Side-chain preferences of a nanobody designed against a Cyanovirin-N domain-containing protein

The target, a Cyanovirin-N domain-containing protein, is represented by this sequence: MKTSFIALAMASVSFAAITPDMHQAGLARAPTGKGNVYWHTCGNCKCNASGSREGFTGDSGCMQIDGNIRALGLTRTGSKQTTCSVFTSNNCSGGVAQSVGVGSGTYACTALNQNSGSIRCYYNA

The starting design is a 124-residue nanobody (VHH): ELQLVESGGGLVQAGGSLTVSCAASGRTDDPLFMGWSRQAPGKERELVAGILPDGRTLYADSVKGRFTISRDNAKNTLYLQMNSLKPEDTAMYYCAAQVLRTSSSGKVYTKEYWGQGTQVTVSG

Co-folded model of the target and the binder:
């Protein structure tokens, strides 16, 4: 059994952070954190990123990526999730081929499971 | 097992400077990510500064221009230099690191480690 310390701390903090009070404050003020996404031709995110989008709040919009991209790096500076939908098309059309996210951690490097042409990311999804 | 130990916290007057350190020990591989998060009472934990796998740095807006993150790879130590400190910077500061691990089936995954934290208190 994994130690309950890790699960309790991460789960408890994450749920408390998504209260209605923060949602209301977010509508009246600029968000306190931002999402970042980086795309890489290597599968482990340790090569220089081929491209990036930093500092988005809400919907990043559709971003084209080269078909030779092998991994995405995602991070956030605040408490909200950063997620990306990955598409085989180059314009975010069609079905979502893969969903990736940073979850409850601060960073995630996720390998893409097939050649992909575009991504669309969200902070606070 | 990777262990992270923070040090250097303490009481400092507003406008002052402080450096906190995070020593990594144990079976430390090349981490994908290292960073500093902070949590004040009644607030959510927030990432303050980070070093990404490709070496670039990022900062929360509240600390840009005042805080500097750096890493000494030879010593396996992460630093956060904090200048122009404000009472609002009062928090427990936590070091985090993420490393790649390989499961028994050969699947590669990330695992995140946290230190116990070091208290920074800014008076004034």
């Amino acid at each position: 059994m994994k130690t309950s310390f890790i699960a309790l701390a991460m789960a408890s903090v994450s749920f408390a952070a998504i209260t209605p009070d923060m949602h209301q404050a977010g509508l009246a003020r600029a968000p306190t954190g931002k999402g970042n996404v980086y795309w890489h031709t290597c599968g482990n995110c340790k090569c220089n990123a081929s491209g990036s989008r930093e500092g988005f709040t809400g919907d990043s919009g559709c971003m084209q990526i080269d078909g030779n991209i092998r991994a995405l790096g995602l991070t956030r500076t605040g408490s909200k999730q950063t997620t990306c939908s990955v598409f085989t098309s180059n314009n975010c059309s069609g079905g979502v081929a893969q969903s990736v996210g940073v979850g409850s951690g601060t960073y995630a490097c996720t390998a893409l499971n097939q050649n992909s042409g575009s991504i669309r990311c969200y902070y606070n999804a | 097992e990777l262990q992270l130990v923070e040090s250097g916290g303490g009481l400092v007057q507003a406008g002052g400077s402080l450096t906190v350190s995070c020593a990594a020990s144990g079976r430390t591989d090349d981490p994908l990510f290292m960073g500093w998060s902070r949590q004040a009472p009644g607030k959510e934990r927030e990432l303050v500064a980070g070093i990404l796998p490709d070496g670039r740095t990022l900062y929360a807006d509240s600390v840009k221009g005042r805080f500097t993150i750096s890493r000494d790879n030879a010593k396996n130590t992460l630093y956060l230099q904090m200048n122009s400190l404000k009472p609002e910077d009062t928090a427990m500061y936590y070091c985090a690191a993420q490393v790649l691990r390989t499961s028994s089936s050969g699947k590669v995954y990330t695992k995140e480690y946290w230190g116990q934290g070091t208290q920074v208190t800014v008076s004034g």

The site spans strands and loops of the target. Its strands supply K34, N36, Y38, S52, E54, T75, T77 and C109, and its loops supply G43 to K46, G78 to K80 and G105 to Y107. In the starting model, all three of the binder's complementarity-determining regions (CDRs) meet target Y107, while its framework reaches target K34, T77 and S79.

All structures and binding outcomes here are computational estimates, and none has been measured. Numbering is sequential along each chain and follows no antibody scheme, and residues belong to the binder unless assigned to the target. Each mutant is made from the best design so far and compared with it.

Q98S shortens a CDR3 glutamine that lies against target Y107 and hydrogen-bonds to its backbone. The mutant is predicted to behave as a greatly improved binder and becomes the best design so far. Serine loses the hydrogen bond but still touches target Y107. Elsewhere, F33 gains contact with target T75, L58 meets target N36, and E44 forms a salt bridge with target K80. A smaller side chain may let the whole binding face settle closer.

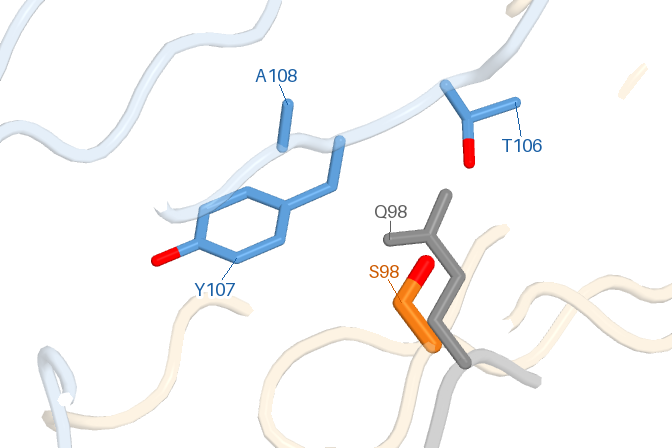
Q98S is shown with target T106, Y107 and A108, with the old side chain gray, the new one orange and target residues blue. These views use one predicted model apiece and draw its polar contacts as dashes; a bond that most other predictions lack is treated as absent in the text.

L58E places a carboxylate in CDR2, where leucine rests on target N36. I read the prediction as a large loss for binding. No reliable pose emerges, so the cause is uncertain, but a charged group may be a poor substitute for nonpolar packing against these strands.

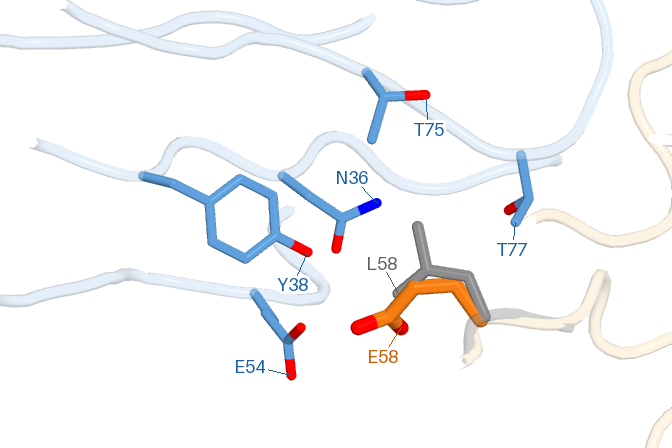
L58E is overlaid on the earlier pose beside target N36, Y38, E54, T75 and T77.

S98I exchanges the serine touching target Y107 for a branched, hydrophobic residue. With S98I, computed binding comes out far weaker than for the best design so far. The binder cannot be placed with confidence. Since both glutamine and isoleucine fare much worse than serine, limited space is a plausible explanation.

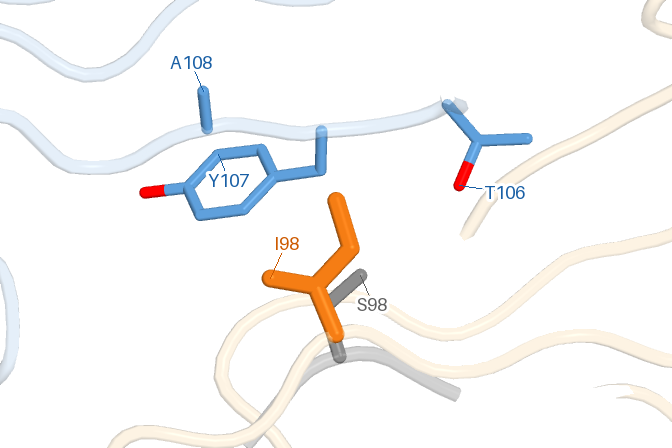
S98I is overlaid on the earlier pose beside target T106, Y107 and A108.

T110V removes the hydroxyl from a CDR3 threonine that hydrogen-bonds to the backbone of target C109. In the model, this mutant behaves as a compromised binder. The pose shifts, and valine only grazes target Y107 and C109. The two side chains are nearly the same shape, which points to the missing hydrogen bond as the cause.

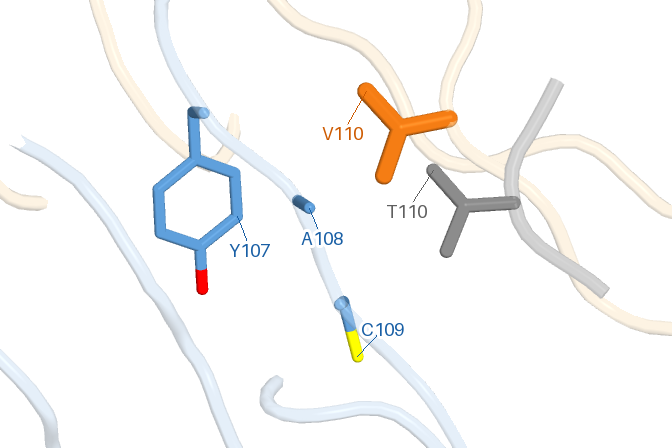
T110V is shown with target Y107, A108 and C109.

A96Y introduces a large aromatic residue in CDR3, where alanine only brushes target T106. As I see it, A96Y is a predicted loss for binding. Tyrosine contacts target G105 and T106 and hydrogen-bonds to the backbone of target T106 and Y107. However, F33 leaves target T106, L58 leaves target N36, and E112 switches its backbone partner from target T106 to G105. The ring seems to gain its contacts at its neighbours' expense.

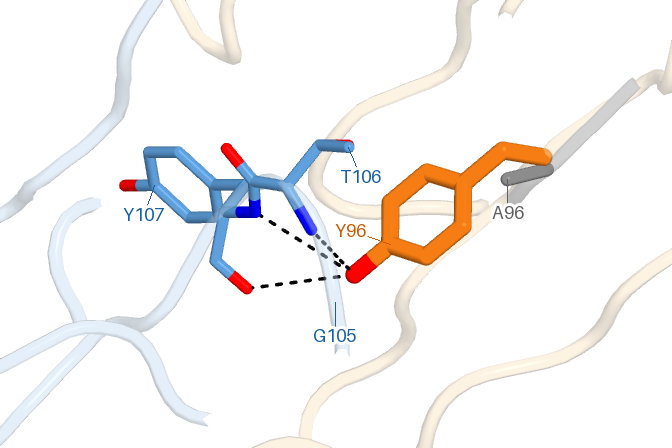
A96Y is shown with target G105, T106 and Y107, the old binder overlaid on the new pose.

Y59K replaces a CDR2 tyrosine that has only glancing contact with target T77. With Y59K, predicted binding comes out about equal to that of the best design so far, and the substitution is not kept. Lysine touches the same residue just as lightly, suggesting that neither side chain contributes much to the interface.

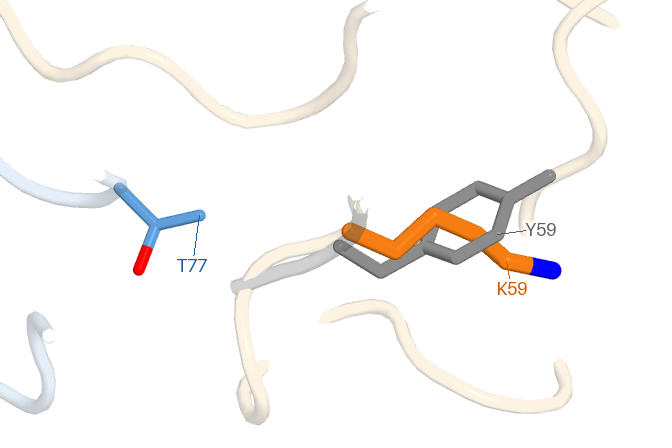
Y59K is shown with target T77.

E112I alters a CDR3 glutamate that lies against target G105 and T106 and hydrogen-bonds to both the backbone and side chain of the latter. The mutant is expected to behave as a severely compromised binder. Modelling yields no trustworthy pose. An isoleucine side chain cannot accept hydrogen bonds, so a polar anchor on this loop is probably lost.

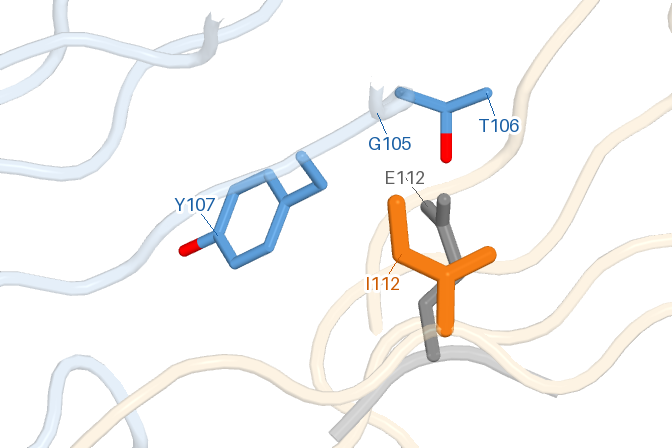
E112I is overlaid on the earlier pose beside target G105, T106 and Y107.

L100W enlarges a CDR3 leucine that contacts target N44. I take the computed result as a loss for binding. Tryptophan spreads across target G43, N44, K46 and C109, but the pose moves and L58 parts from target N36. Making room for the indole may cost more than the wider local contact returns.

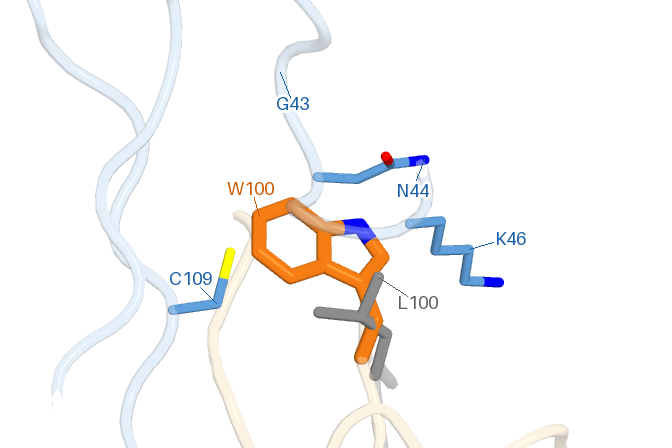
L100W is shown with target G43, N44, K46 and C109.

L100E swaps the same leucine, next to target N44, for an acidic residue. With L100E, modelled binding comes out weaker than for the best design so far. Glutamate finds no lasting partner. P53 gains packing against target C45, K46 and Y107, but F33 loses target T75, E46 loses target G78, and the salt bridge from E44 to target K80 disappears. The carboxylate may prefer water to the surface that leucine covers.

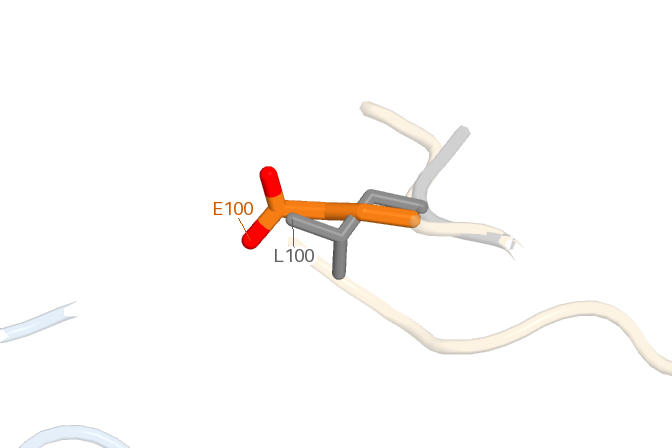
L100E is shown with the old binder overlaid on the new pose and no target residue close enough to draw.

L52D puts a short, charged side chain in CDR2, where leucine sits against target Y38 and Y107. This mutant is predicted to behave as a much poorer binder. No dependable arrangement of the complex is found. Tyrosine rings offer good packing to a hydrocarbon, whereas aspartate would probably shed bound water there with little compensation.

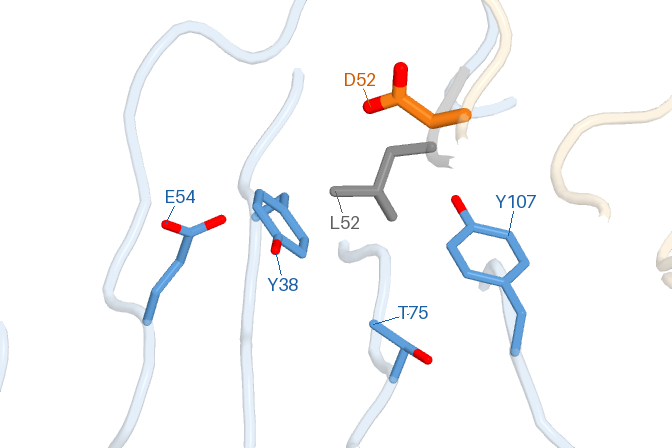
L52D is overlaid on the earlier pose beside target Y38, E54, T75 and Y107.

L58Q replaces the leucine on target N36 with a neutral, polar residue. To my reading, L58Q is a large predicted loss for binding. As with glutamate, the pose is unresolved. Negative charge cannot explain both results, so the position more likely depends on the shape or nonpolar character of leucine.

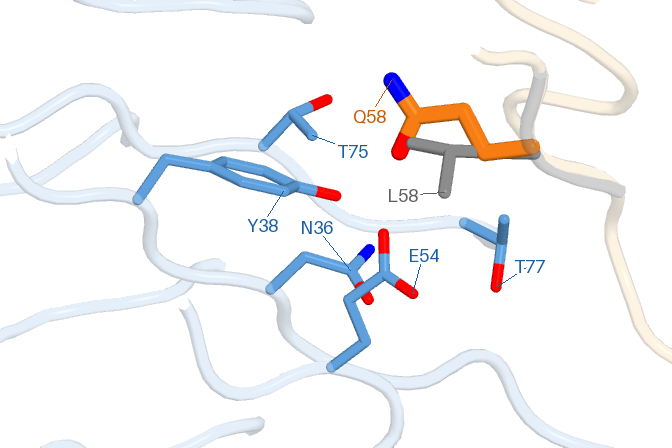
L58Q is overlaid on the earlier pose beside target N36, Y38, E54, T75 and T77.

P53N replaces a CDR2 proline that, in the current design, only skims target C45 and Y107. With P53N, predicted binding comes out stronger, and the substitution joins Q98S in the best design so far. Asparagine itself makes only slight contact with target C45 and K46. Elsewhere, L32 gains target C45 and A60 gains target T77, while L58 loses target N36. The local contacts do not explain the gain, although removing proline's backbone constraint may let the binder sit better.

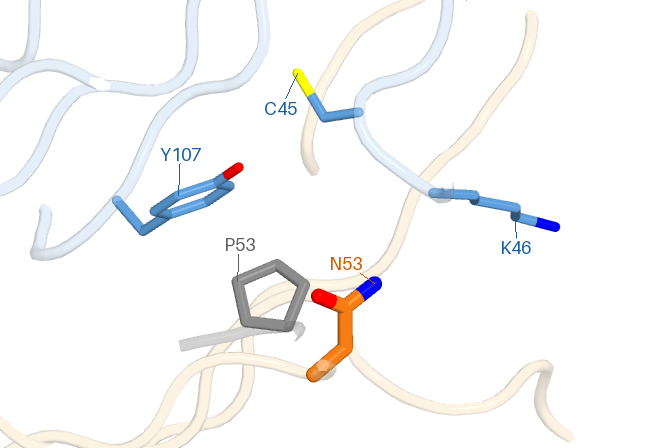
P53N is shown with target C45, K46 and Y107.

F33T removes a CDR1 aromatic ring that lies against target T75, T106 and Y107. In the calculation, the mutant behaves as a heavily compromised binder. It has no well-defined pose. Threonine is probably too short to bridge the target's strand and loop as phenylalanine does.

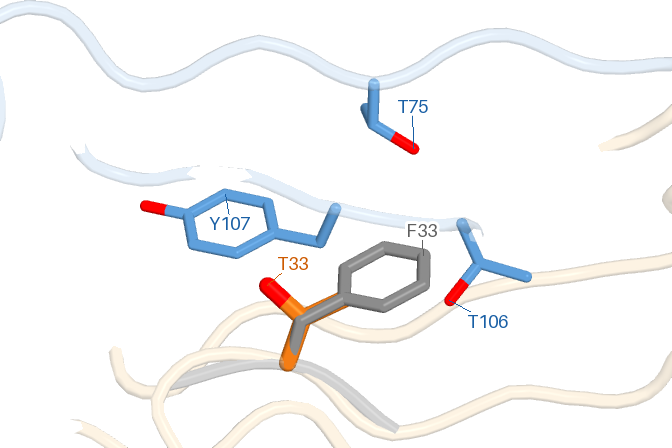
F33T is overlaid on the earlier pose beside target T75, T106 and Y107.

R56A truncates a CDR2 arginine that rests on target Y38, hydrogen-bonds to target S52 and forms a salt bridge with target E54. I see R56A as a major loss for predicted binding. The model gives no convincing placement, plausibly because a methyl group offers neither the reach nor the chemistry for these interactions.

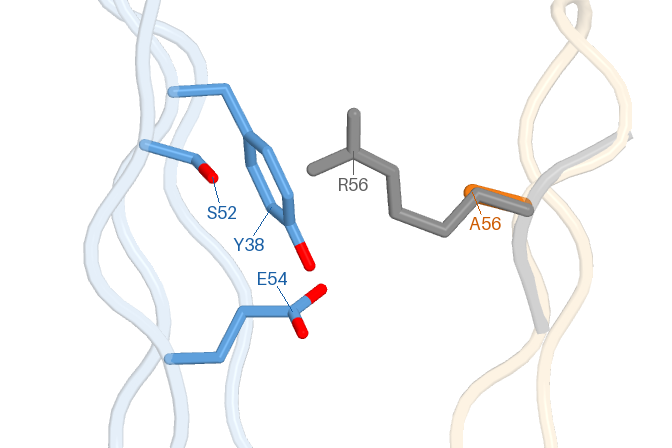
R56A is overlaid on the earlier pose beside target Y38, S52 and E54.

F33L trades the ring on target T75, T106 and Y107 for a smaller aliphatic side chain. With F33L, expected binding comes out far weaker than for the best design so far. The bound geometry is again uncertain. Hydrophobicity alone appears insufficient, and the size or flatness of the ring may matter.

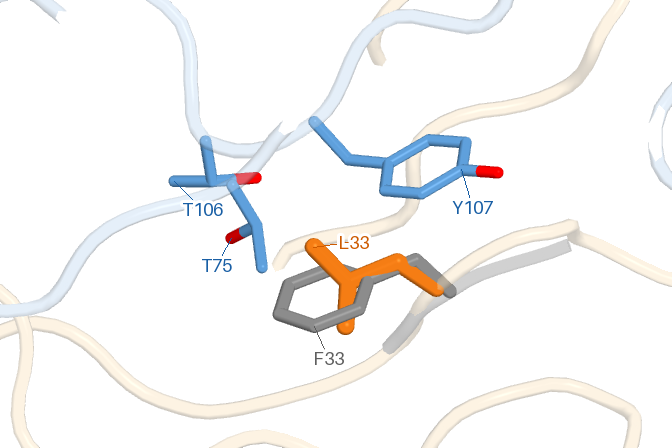
F33L is overlaid on the earlier pose beside target T75, T106 and Y107.

F33W offers a larger aromatic group in place of the phenylalanine contacting target T75, T106 and Y107. The mutant is modelled as a greatly impaired binder. The pose changes, tryptophan holds no consistent target contact, and packing is lost between A60 and target T77 and between E112 and target T106. Together with the smaller replacements, this suggests a space closely matched to phenylalanine.

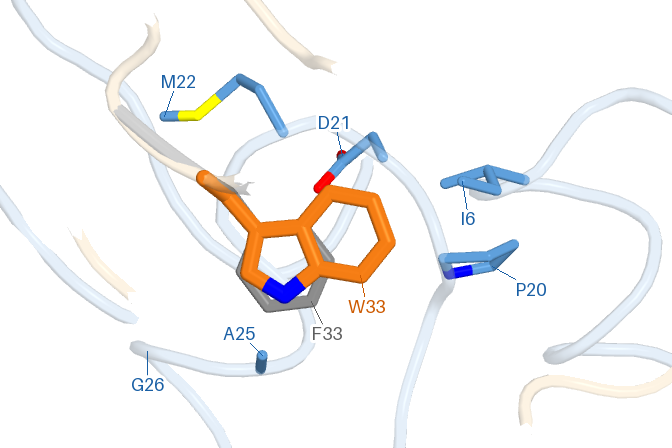
F33W is shown with target I6, P20, D21, M22, A25 and G26, the old binder overlaid on the new pose.

R56Q substitutes a neutral amide for the arginine that engages target Y38, S52 and E54. I read the computed outcome as a large loss for binding. No pose is predicted with confidence. Glutamine can form hydrogen bonds but, like alanine, lacks arginine's length and positive charge, so one or both are probably needed.

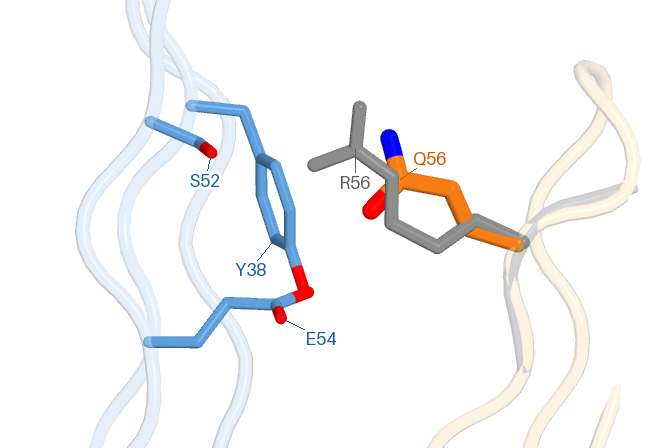
R56Q is overlaid on the earlier pose beside target Y38, S52 and E54.

The best design overall is Q98S/P53N, which has a confidently modelled interface and is predicted to bind far better than the starting design. Its sequence is: ELQLVESGGGLVQAGGSLTVSCAASGRTDDPLFMGWSRQAPGKERELVAGILNDGRTLYADSVKGRFTISRDNAKNTLYLQMNSLKPEDTAMYYCAASVLRTSSSGKVYTKEYWGQGTQVTVSG

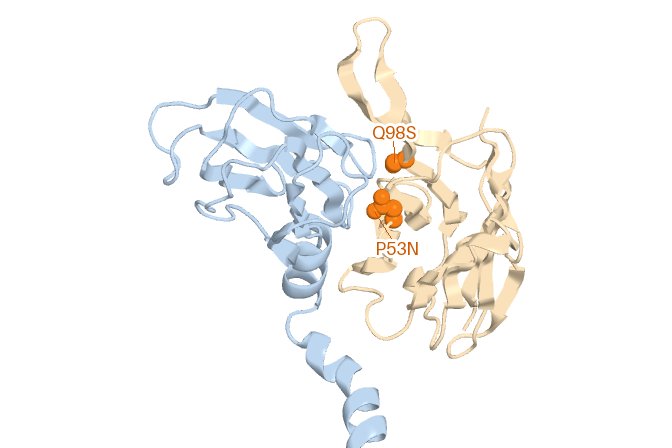
The whole Q98S/P53N complex is shown with the target pale blue, the binder pale orange and the substituted side chains as orange spheres.

The predictions favor a binder that fits closely around the target's G105 to Y107 loop and the nearby strands. The interface is carried by phenylalanine at 33 against target T75, T106 and Y107, leucine at 52 against target Y38, arginine at 56 paired with target E54, and glutamate at 112 hydrogen-bonded to target T106. Threonine at 110 adds a hydroxyl for the backbone of target C109, and a medium-sized nonpolar residue at 100 suits the surface around target N44. The framework extends the interface through L47 and through salt bridges from E44 to target K80 and from D61 to target K34, although no mutant tests these.

Among the residues tried, the models prefer a small serine at 98, alanine over tyrosine at 96, and asparagine over proline at 53. They also prefer leucine to polar residues at 58, even though its contact with target N36 is absent from the best design, while position 59 accepts tyrosine or lysine about equally. They argue against added bulk at 33, 96, 98 and 100, smaller residues at 33, acidic replacements for the leucines at 52, 58 and 100, and loss of the charged or hydrogen-bonding groups at 56, 110 and 112. On this surface, a larger side chain can touch more of the target and still lower predicted binding, so each substitution is best judged by its effect on the whole interface.